A nanobody against a bacterial endonuclease

The target, a bacterial endonuclease: MYLYIVQSQKDFSFYIGTTERLMERLKEHNKGLSTFTRTKRPWILVYCEWYRSKTDCLKRERQLKKHKMGWRKIKERIKNSIMRG

The starting nanobody, numbered sequentially along its chain: QVQLQESGGGLVQPGGSLRLSCAASGSSFSIYDVGWYRQAPGKQREQVATIYSNGNTDYADSVKGRFTISRDNAKNTVYLQMNSLKPEDTAVYYCNADPGPRGGFAYDSWGQGTQVTVSS

Predicted structure:
């Protein structure tokens, strides 16, 4: 299971999600099949982590969304992959 | 959504000091991680210093021992004290506020920037 981060090329915001099928999910976002991401298309993949355990992936997603230090450290690690507004 | 206003930039000689301020309005600043970034002409914007909502700090190696970031939550303001300034510190300095992800989305707030010029 993937934890993934996409960045909007419209307003440079980020969306954090989980999926079993990373590339299919990215195509869905860019085809407008998700209400939450449709208006900010196009999206590019900027980061992912893969977990064998679905439980571990969901725990990581919760920790990342709750504990901002982890989020900030990811952004600095991938600074050459993201646009700063 | 927080709005940021930087101040305190200017022209200073090498070895001099400046204090930058980042004042926030529109919401409480205490939940934000706040960073100072700088951008010299033709270069990418780079991290200078960060103060986290828990009070921890982080510095770029190039400024350690010379720059100090601090936070006053009662005034909704973050400061960057810059001592022993060098010509290579010349840049536009930007304040950044990051509330972290909410509902799966994240969006940073940026100020307009303040120019710092270190020249003899």
């Amino acid at each position: 299971m993937y934890l993934y981060i996409v960045q909007s090329q419209k307003d440079f915001s980020f969306y954090i999600g989980t999926t079993e099928r990373l590339m299919e999910r990215l195509k869905e976002h860019n085809k407008g099949l998700s209400t939450f991401t449709r208006t900010k298309r196009p999206w590019i993949l900027v980061y992912c982590e893969w977990y064998r355990s679905k439980t571990d992936c969901l725990k990581r997603e919760r920790q990342l969304k709750k504990h901002k230090m982890g989020w900030r450290k990811i952004k600095e690690r991938i600074k050459n992959s993201i646009m700063r507004g | 959504q927080v709005q940021l206003q930087e101040s305190g930039g200017g022209l200073v000689q090498p070895g001099g000091s400046l204090r930058l301020s980042c004042a926030a309005s529109g919401s409480s600043f205490s939940i934000y991680d706040v960073g100072w970034y700088r951008q010299a002409p033709g270069k990418q914007r780079e991290q200078v210093a960060t103060i986290y909502s828990n009070g921890n700090t982080d510095y770029a190696d190039s400024v350690k021992g010379r720059f100090t970031i601090s936070r006053d939550n009662a005034k909704n303001t973050v400061y960057l004290q810059m001592n022993s300034l060098k010509p290579e510190d010349t840049a536009v300095y930007y304040c950044n506020a990051d509330p972290g992800p909410r509902g799966g989305f994240a969006y940073d707030s940026w100020g307009q920037g303040t120019q710092v010029t270190v020249s003899s």

All structures and binding effects here were computed rather than measured, so any of them may be mistaken.

The first variant carried F105→V in the nanobody's CDR3, where the phenylalanine lay against the target's Y15, F36 and T37. It was expected to be a weaker binder than the starting design, which remained the incumbent, the best design so far. No reliable bound structure emerged. Valine has less reach than an aromatic ring, and this version of the interface may have depended on that reach.

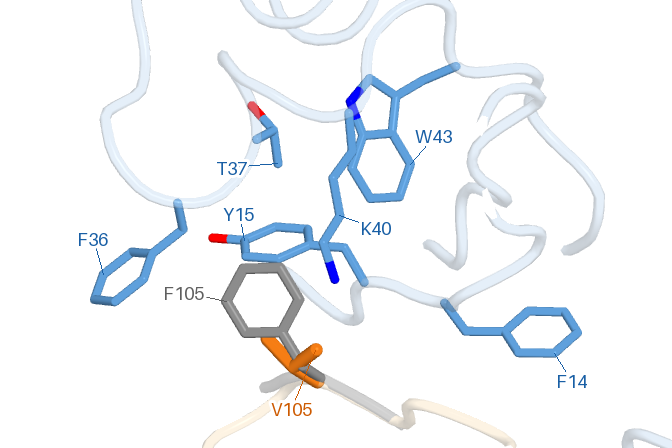
F105→V near the target's Y15, F36 and T37, with the old side chain in gray, the new one in orange and target residues in blue. The close-ups each come from a single predicted structure, whose polar contacts are dashed; the text counts only contacts that most of the models share.

Next came Y32→I in CDR1 together with P99→R in CDR3. Both original residues only grazed the target's K68. The pair was expected to make a weaker binder, and the model could not place it with confidence. An arginine near a lysine might have been repelled, but the effects of the two mutations could not be separated.

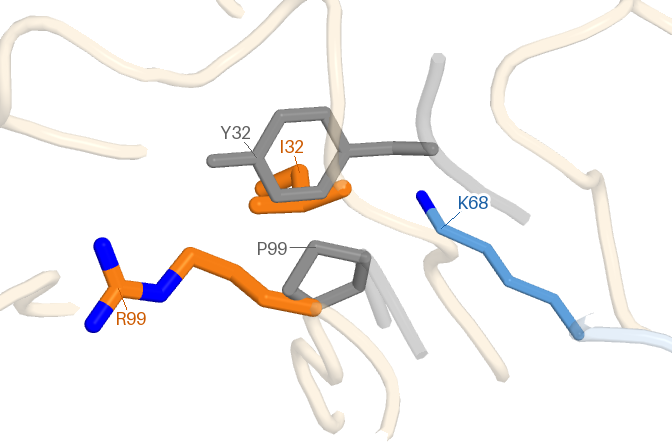
Y32→I and P99→R beside the target's K68.

With F105→P, the ring resting on the target's Y15, F36 and T37 gave way to proline. A weaker binder was again expected, with no dependable binding geometry. Proline offers little reach and also restricts the backbone, which may have disturbed the neighboring nanobody residues that hydrogen-bonded to a target strand.

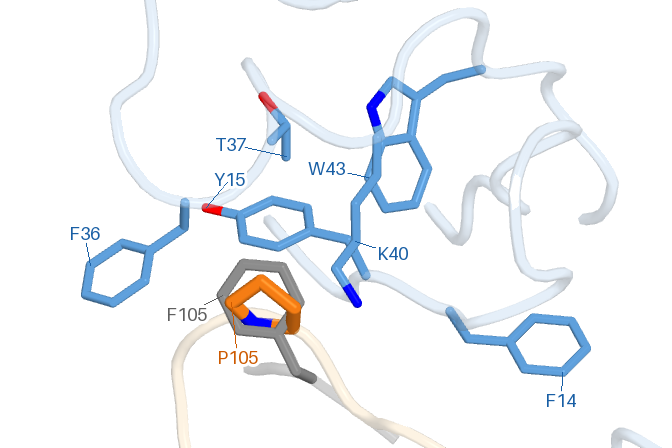
F105→P with the target's Y15, F36 and T37.

One of those neighbors was changed in A106→L. The alanine paired its backbone with the target's F14 and set its methyl group against W71. This variant was expected to bind more weakly than the incumbent. Its position on the target was uncertain, so contacts could not explain the result, though leucine's shape may have fitted poorly in this setting.

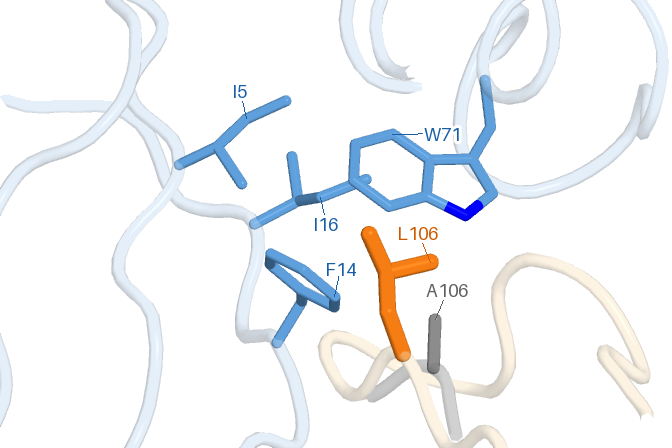
A106→L among the target's I5, F14, I16 and W71.

Farther along CDR3, D108→V replaced an aspartate that formed a salt bridge with the target's K75. The variant was expected to be a much stronger binder, and it became the incumbent. V108 packed against the target's S13 and F14, and its backbone hydrogen-bonded to S13. Valine favors an extended backbone, so it probably helped the loop lie along the target strand while covering nonpolar surface.

The rest of the interface shifted as well. The nanobody's Q1 gained hydrogen bonds to the target's D11 and K40, and its Y37 met R84. Meanwhile, the nanobody's D33 and T50 gave up contacts with the target's R72, and its Y52 left M69.

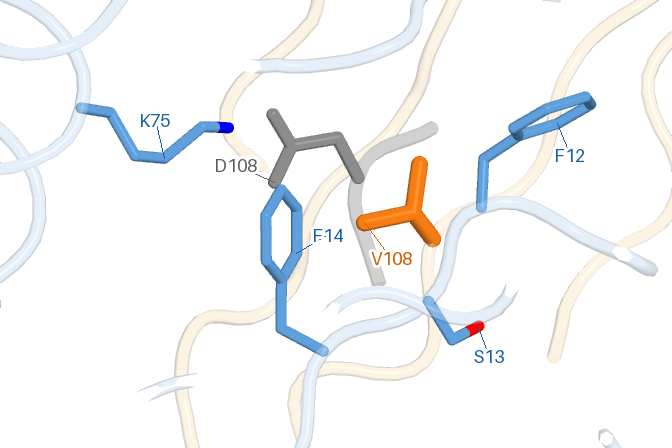
D108→V with the target's F12, S13, F14 and K75.

On that background came A106→I. The alanine still paired with the backbone of the target's F14, and now packed against both F14 and W71. A stronger binder was expected, and the mutation was carried forward. Isoleucine preserved those contacts and also reached the target's I16, apparently filling a hydrophobic space that alanine left open. Its branch close to the backbone suits a strand better than leucine's shape does, but leucine had been tested before V108 was present, so the comparison was imperfect.

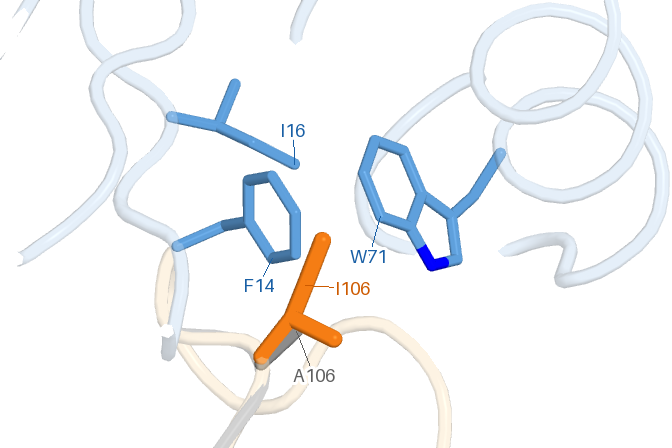
A106→I against the target's F14, I16 and W71.

The following variant combined G104→L and I106→H. The glycine made a backbone hydrogen bond with the target's I16, while the isoleucine bonded to F14 and nestled among F14, I16 and W71. The result was expected to be a much weaker binder, and no trustworthy complex was obtained. Leucine may have crowded the backbone pairing, or the more polar histidine may have suited the hydrophobic patch poorly.

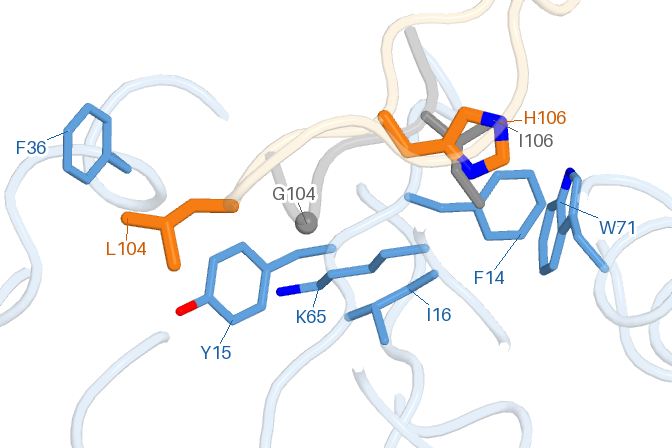
G104→L and I106→H near the target's F14, I16 and W71.

S53→T in CDR2 was then paired with I106→T. The serine hydrogen-bonded to the target's R72, and the isoleucine packed on F14, I16 and W71. This variant was expected to bind much more weakly than the incumbent. T53 kept the bond to R72. T106 kept its backbone bond and its contact with W71, but no longer packed on F14 or I16, and the nanobody's Q1 lost bonds to the target's D11 and S13. The lost packing seemed the likelier cause, since threonine is branched like isoleucine but smaller and polar, although neither mutation was tested alone.

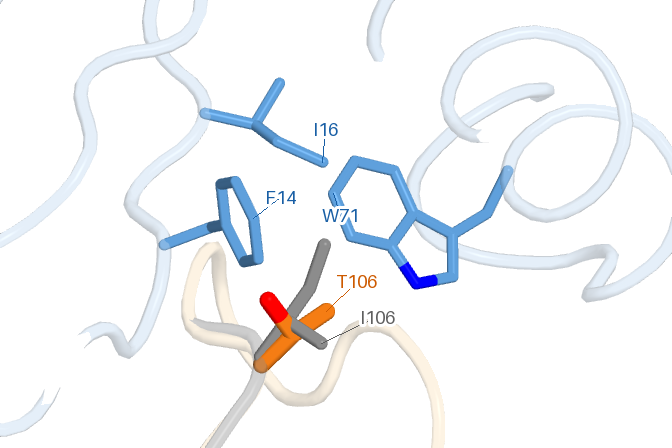
I106→T with the target's F14, I16 and W71.

Another pair was S53→L and D98→N. Here the serine's partner was again the target's R72, while the CDR3 aspartate hydrogen-bonded to W71 and formed a salt bridge with K75. A much weaker binder was expected, and its placement was unresolved. Leucine has no hydroxyl to offer arginine, and asparagine has no charge to offer lysine. Either loss could have mattered.

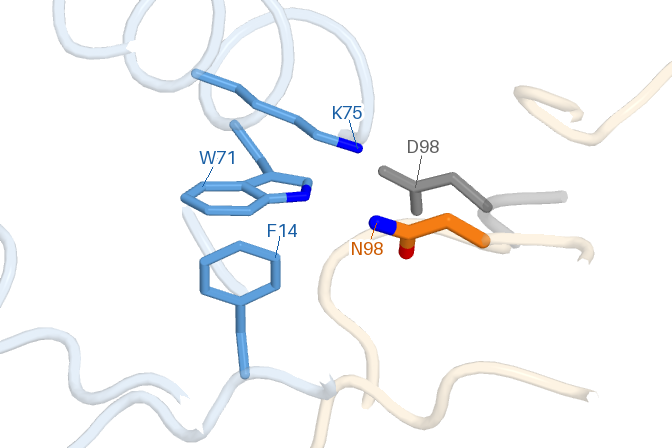
D98→N near the target's F14, W71 and K75.

F105→V then returned, this time alongside V108 and I106, with the phenylalanine still touching the target's Y15, F36 and T37. The variant was expected to be about as strong a binder as the incumbent, which stayed in place. Of those partners valine retained only F36, while the nanobody's W110 picked up contact with the target's G85. A mutation that had been costly at the start was now tolerated, perhaps because better packing at 106 and 108 left the loop less reliant on the ring.

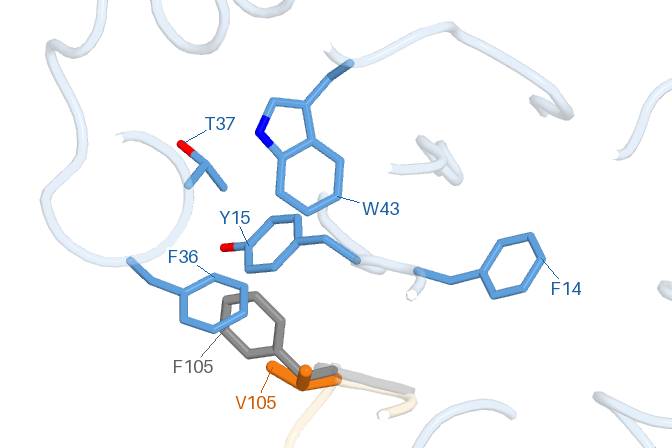
F105→V with the target's Y15, F36, T37 and W43.

Two CDR3 mutations came together in P99→Q and Y107→L. The proline's backbone hydrogen-bonded to the target's K68, and the tyrosine rested on K40. Together they were expected to give a stronger binder, and both passed into the new incumbent. Q99 kept the backbone bond, while L107 only brushed the target's S13 and K40. Elsewhere, the nanobody's R45 gained a backbone hydrogen bond to the target's R84 and its P101 met K68, while its Q1 lost the bond to S13 and its F105 left T37. The new side chains' own contacts did not explain the gain. The loop may have settled differently, but neither mutation could be credited alone.

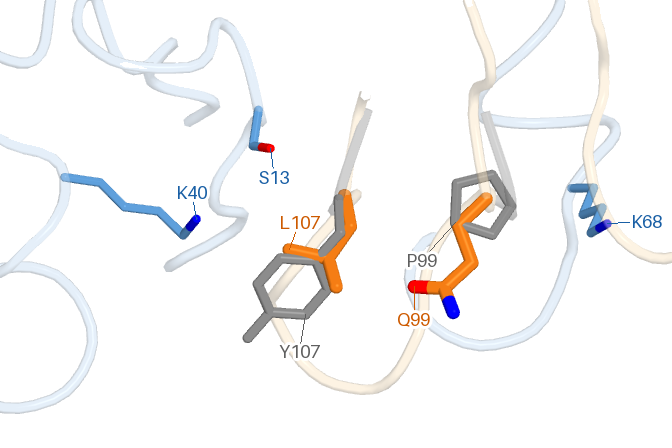
P99→Q and Y107→L with the target's S13, K40 and K68.

I106→P put proline where isoleucine bonded to the backbone of the target's F14 and packed on F14, I16 and W71. The variant was expected to be a much weaker binder. Proline lost all of that and merely skimmed the target's S13. The nanobody's V108 also lost its hold on S13, and its Q1 let go of D11. Lacking a backbone NH, proline probably broke the strand pairing and dislodged the adjoining stretch of the loop.

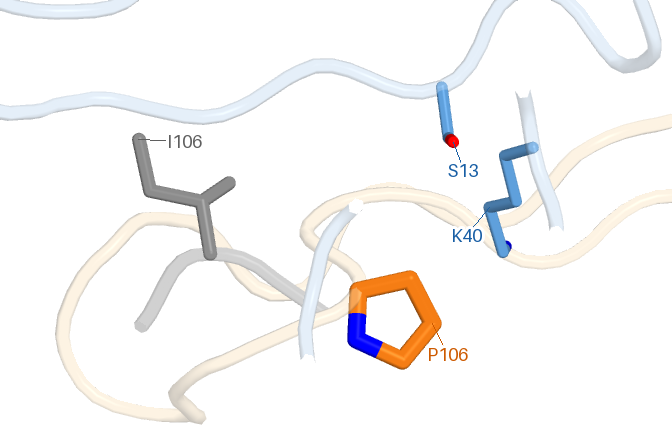
I106→P near the target's S13 and K40, with the old binder laid onto the new pose.

V108→D restored the original aspartate in place of the valine that bonded to the target's S13 and packed on S13 and F14. Much weaker binding was expected. The aspartate made only glancing contact with the target's K75 and did not recover its salt bridge. The nanobody's Q1, R45 and Q99 also lost hydrogen bonds to D11, R84 and K68, respectively. Tested in both directions, this position favored valine, probably because packing along the strand steadied the wider interface.

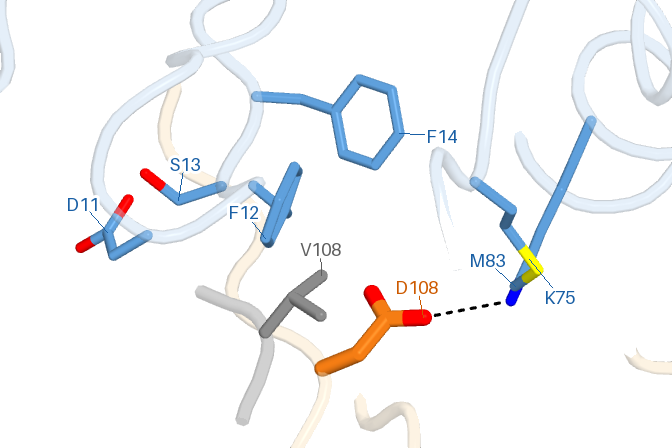
V108→D with the target's F12, S13, F14 and K75.

In G100→L, the CDR3 residue changed was a glycine that lightly touched the target's K68 and W71. This variant, too, was expected to be a much weaker binder. Leucine did pack on K68, but the nanobody's D98 lost its hydrogen bond to W71, its Q99 lost the bond to K68, and its P101 came away from I16. Glycine's small size or backbone freedom probably let these neighbors reach their partners.

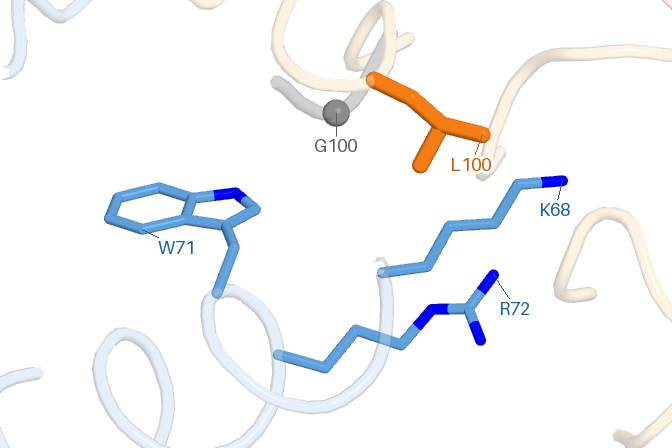
G100→L beside the target's K68, W71 and R72.

D98→W replaced the aspartate that engaged the target's W71 and K75. The expectation was a much weaker binder, for which no convincing bound arrangement was found. Tryptophan removed the charge and added considerable bulk where a compact carboxylate had apparently suited both partners.

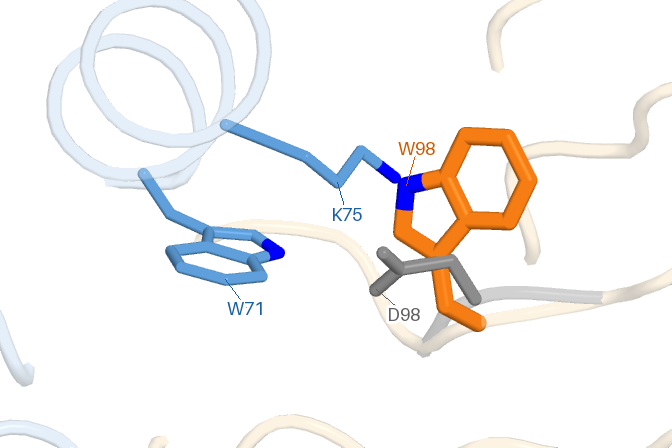
D98→W near the target's W71 and K75, with the variant laid onto the earlier design's pose.

D98→G was then combined with G104→T, changing that same aspartate and the glycine whose backbone paired with the target's I16. The combination was expected to bind much more weakly, and it could not be positioned reliably. Every replacement of D98 had removed its charge and fared poorly, consistent with a useful salt bridge. G104 had only been changed alongside other mutations, so its need for glycine remained uncertain.

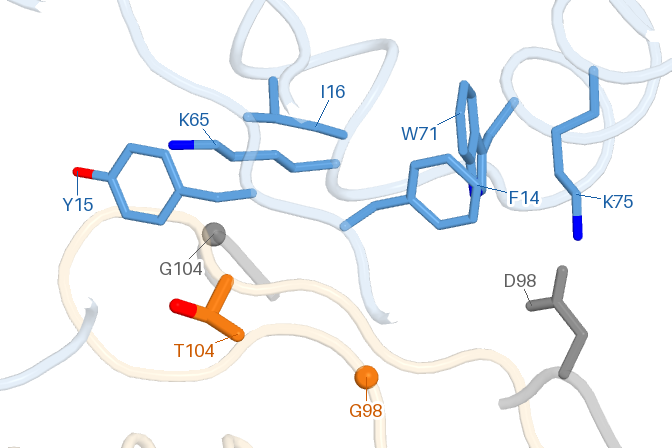
D98→G and G104→T near the target's I16, W71 and K75.

The best design overall carried P99→Q, A106→I, Y107→L and D108→V. It had a confidently modelled interface and was expected to be a much stronger binder than the starting nanobody.

Its sequence was: QVQLQESGGGLVQPGGSLRLSCAASGSSFSIYDVGWYRQAPGKQREQVATIYSNGNTDYADSVKGRFTISRDNAKNTVYLQMNSLKPEDTAVYYCNADQGPRGGFILVSWGQGTQVTVSS

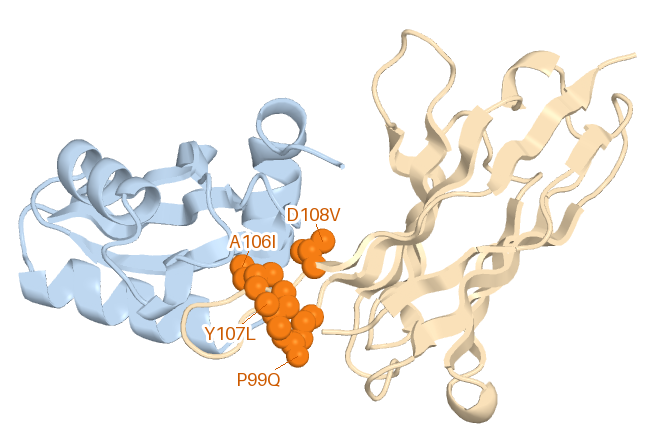
The whole final complex, with the target in pale blue, the nanobody in pale orange and the side chains that differ from the start as orange spheres.

For this target, the predictions favored a CDR3 lying along the strand from S13 to I16, with backbone hydrogen bonds from nanobody positions 104, 106 and 108. They favored hydrophobic side chains branched near the backbone: isoleucine at 106 against the target's F14, I16 and W71, and valine at 108 against S13 and F14. On the target's helical surface, they favored aspartate at nanobody position 98 for W71 and K75, and glycine at 100, beside the P101 that packed on I16, K65, K68 and W71. The ring at 105 became dispensable in an improved background, and Q99 and L107 were supported only as a pair.

The predictions argued against proline at 105 or 106, aspartate at 108, and bulky residues at 98 or 100. Less firmly, they argued against leucine or polar residues at 106 and against replacing G104.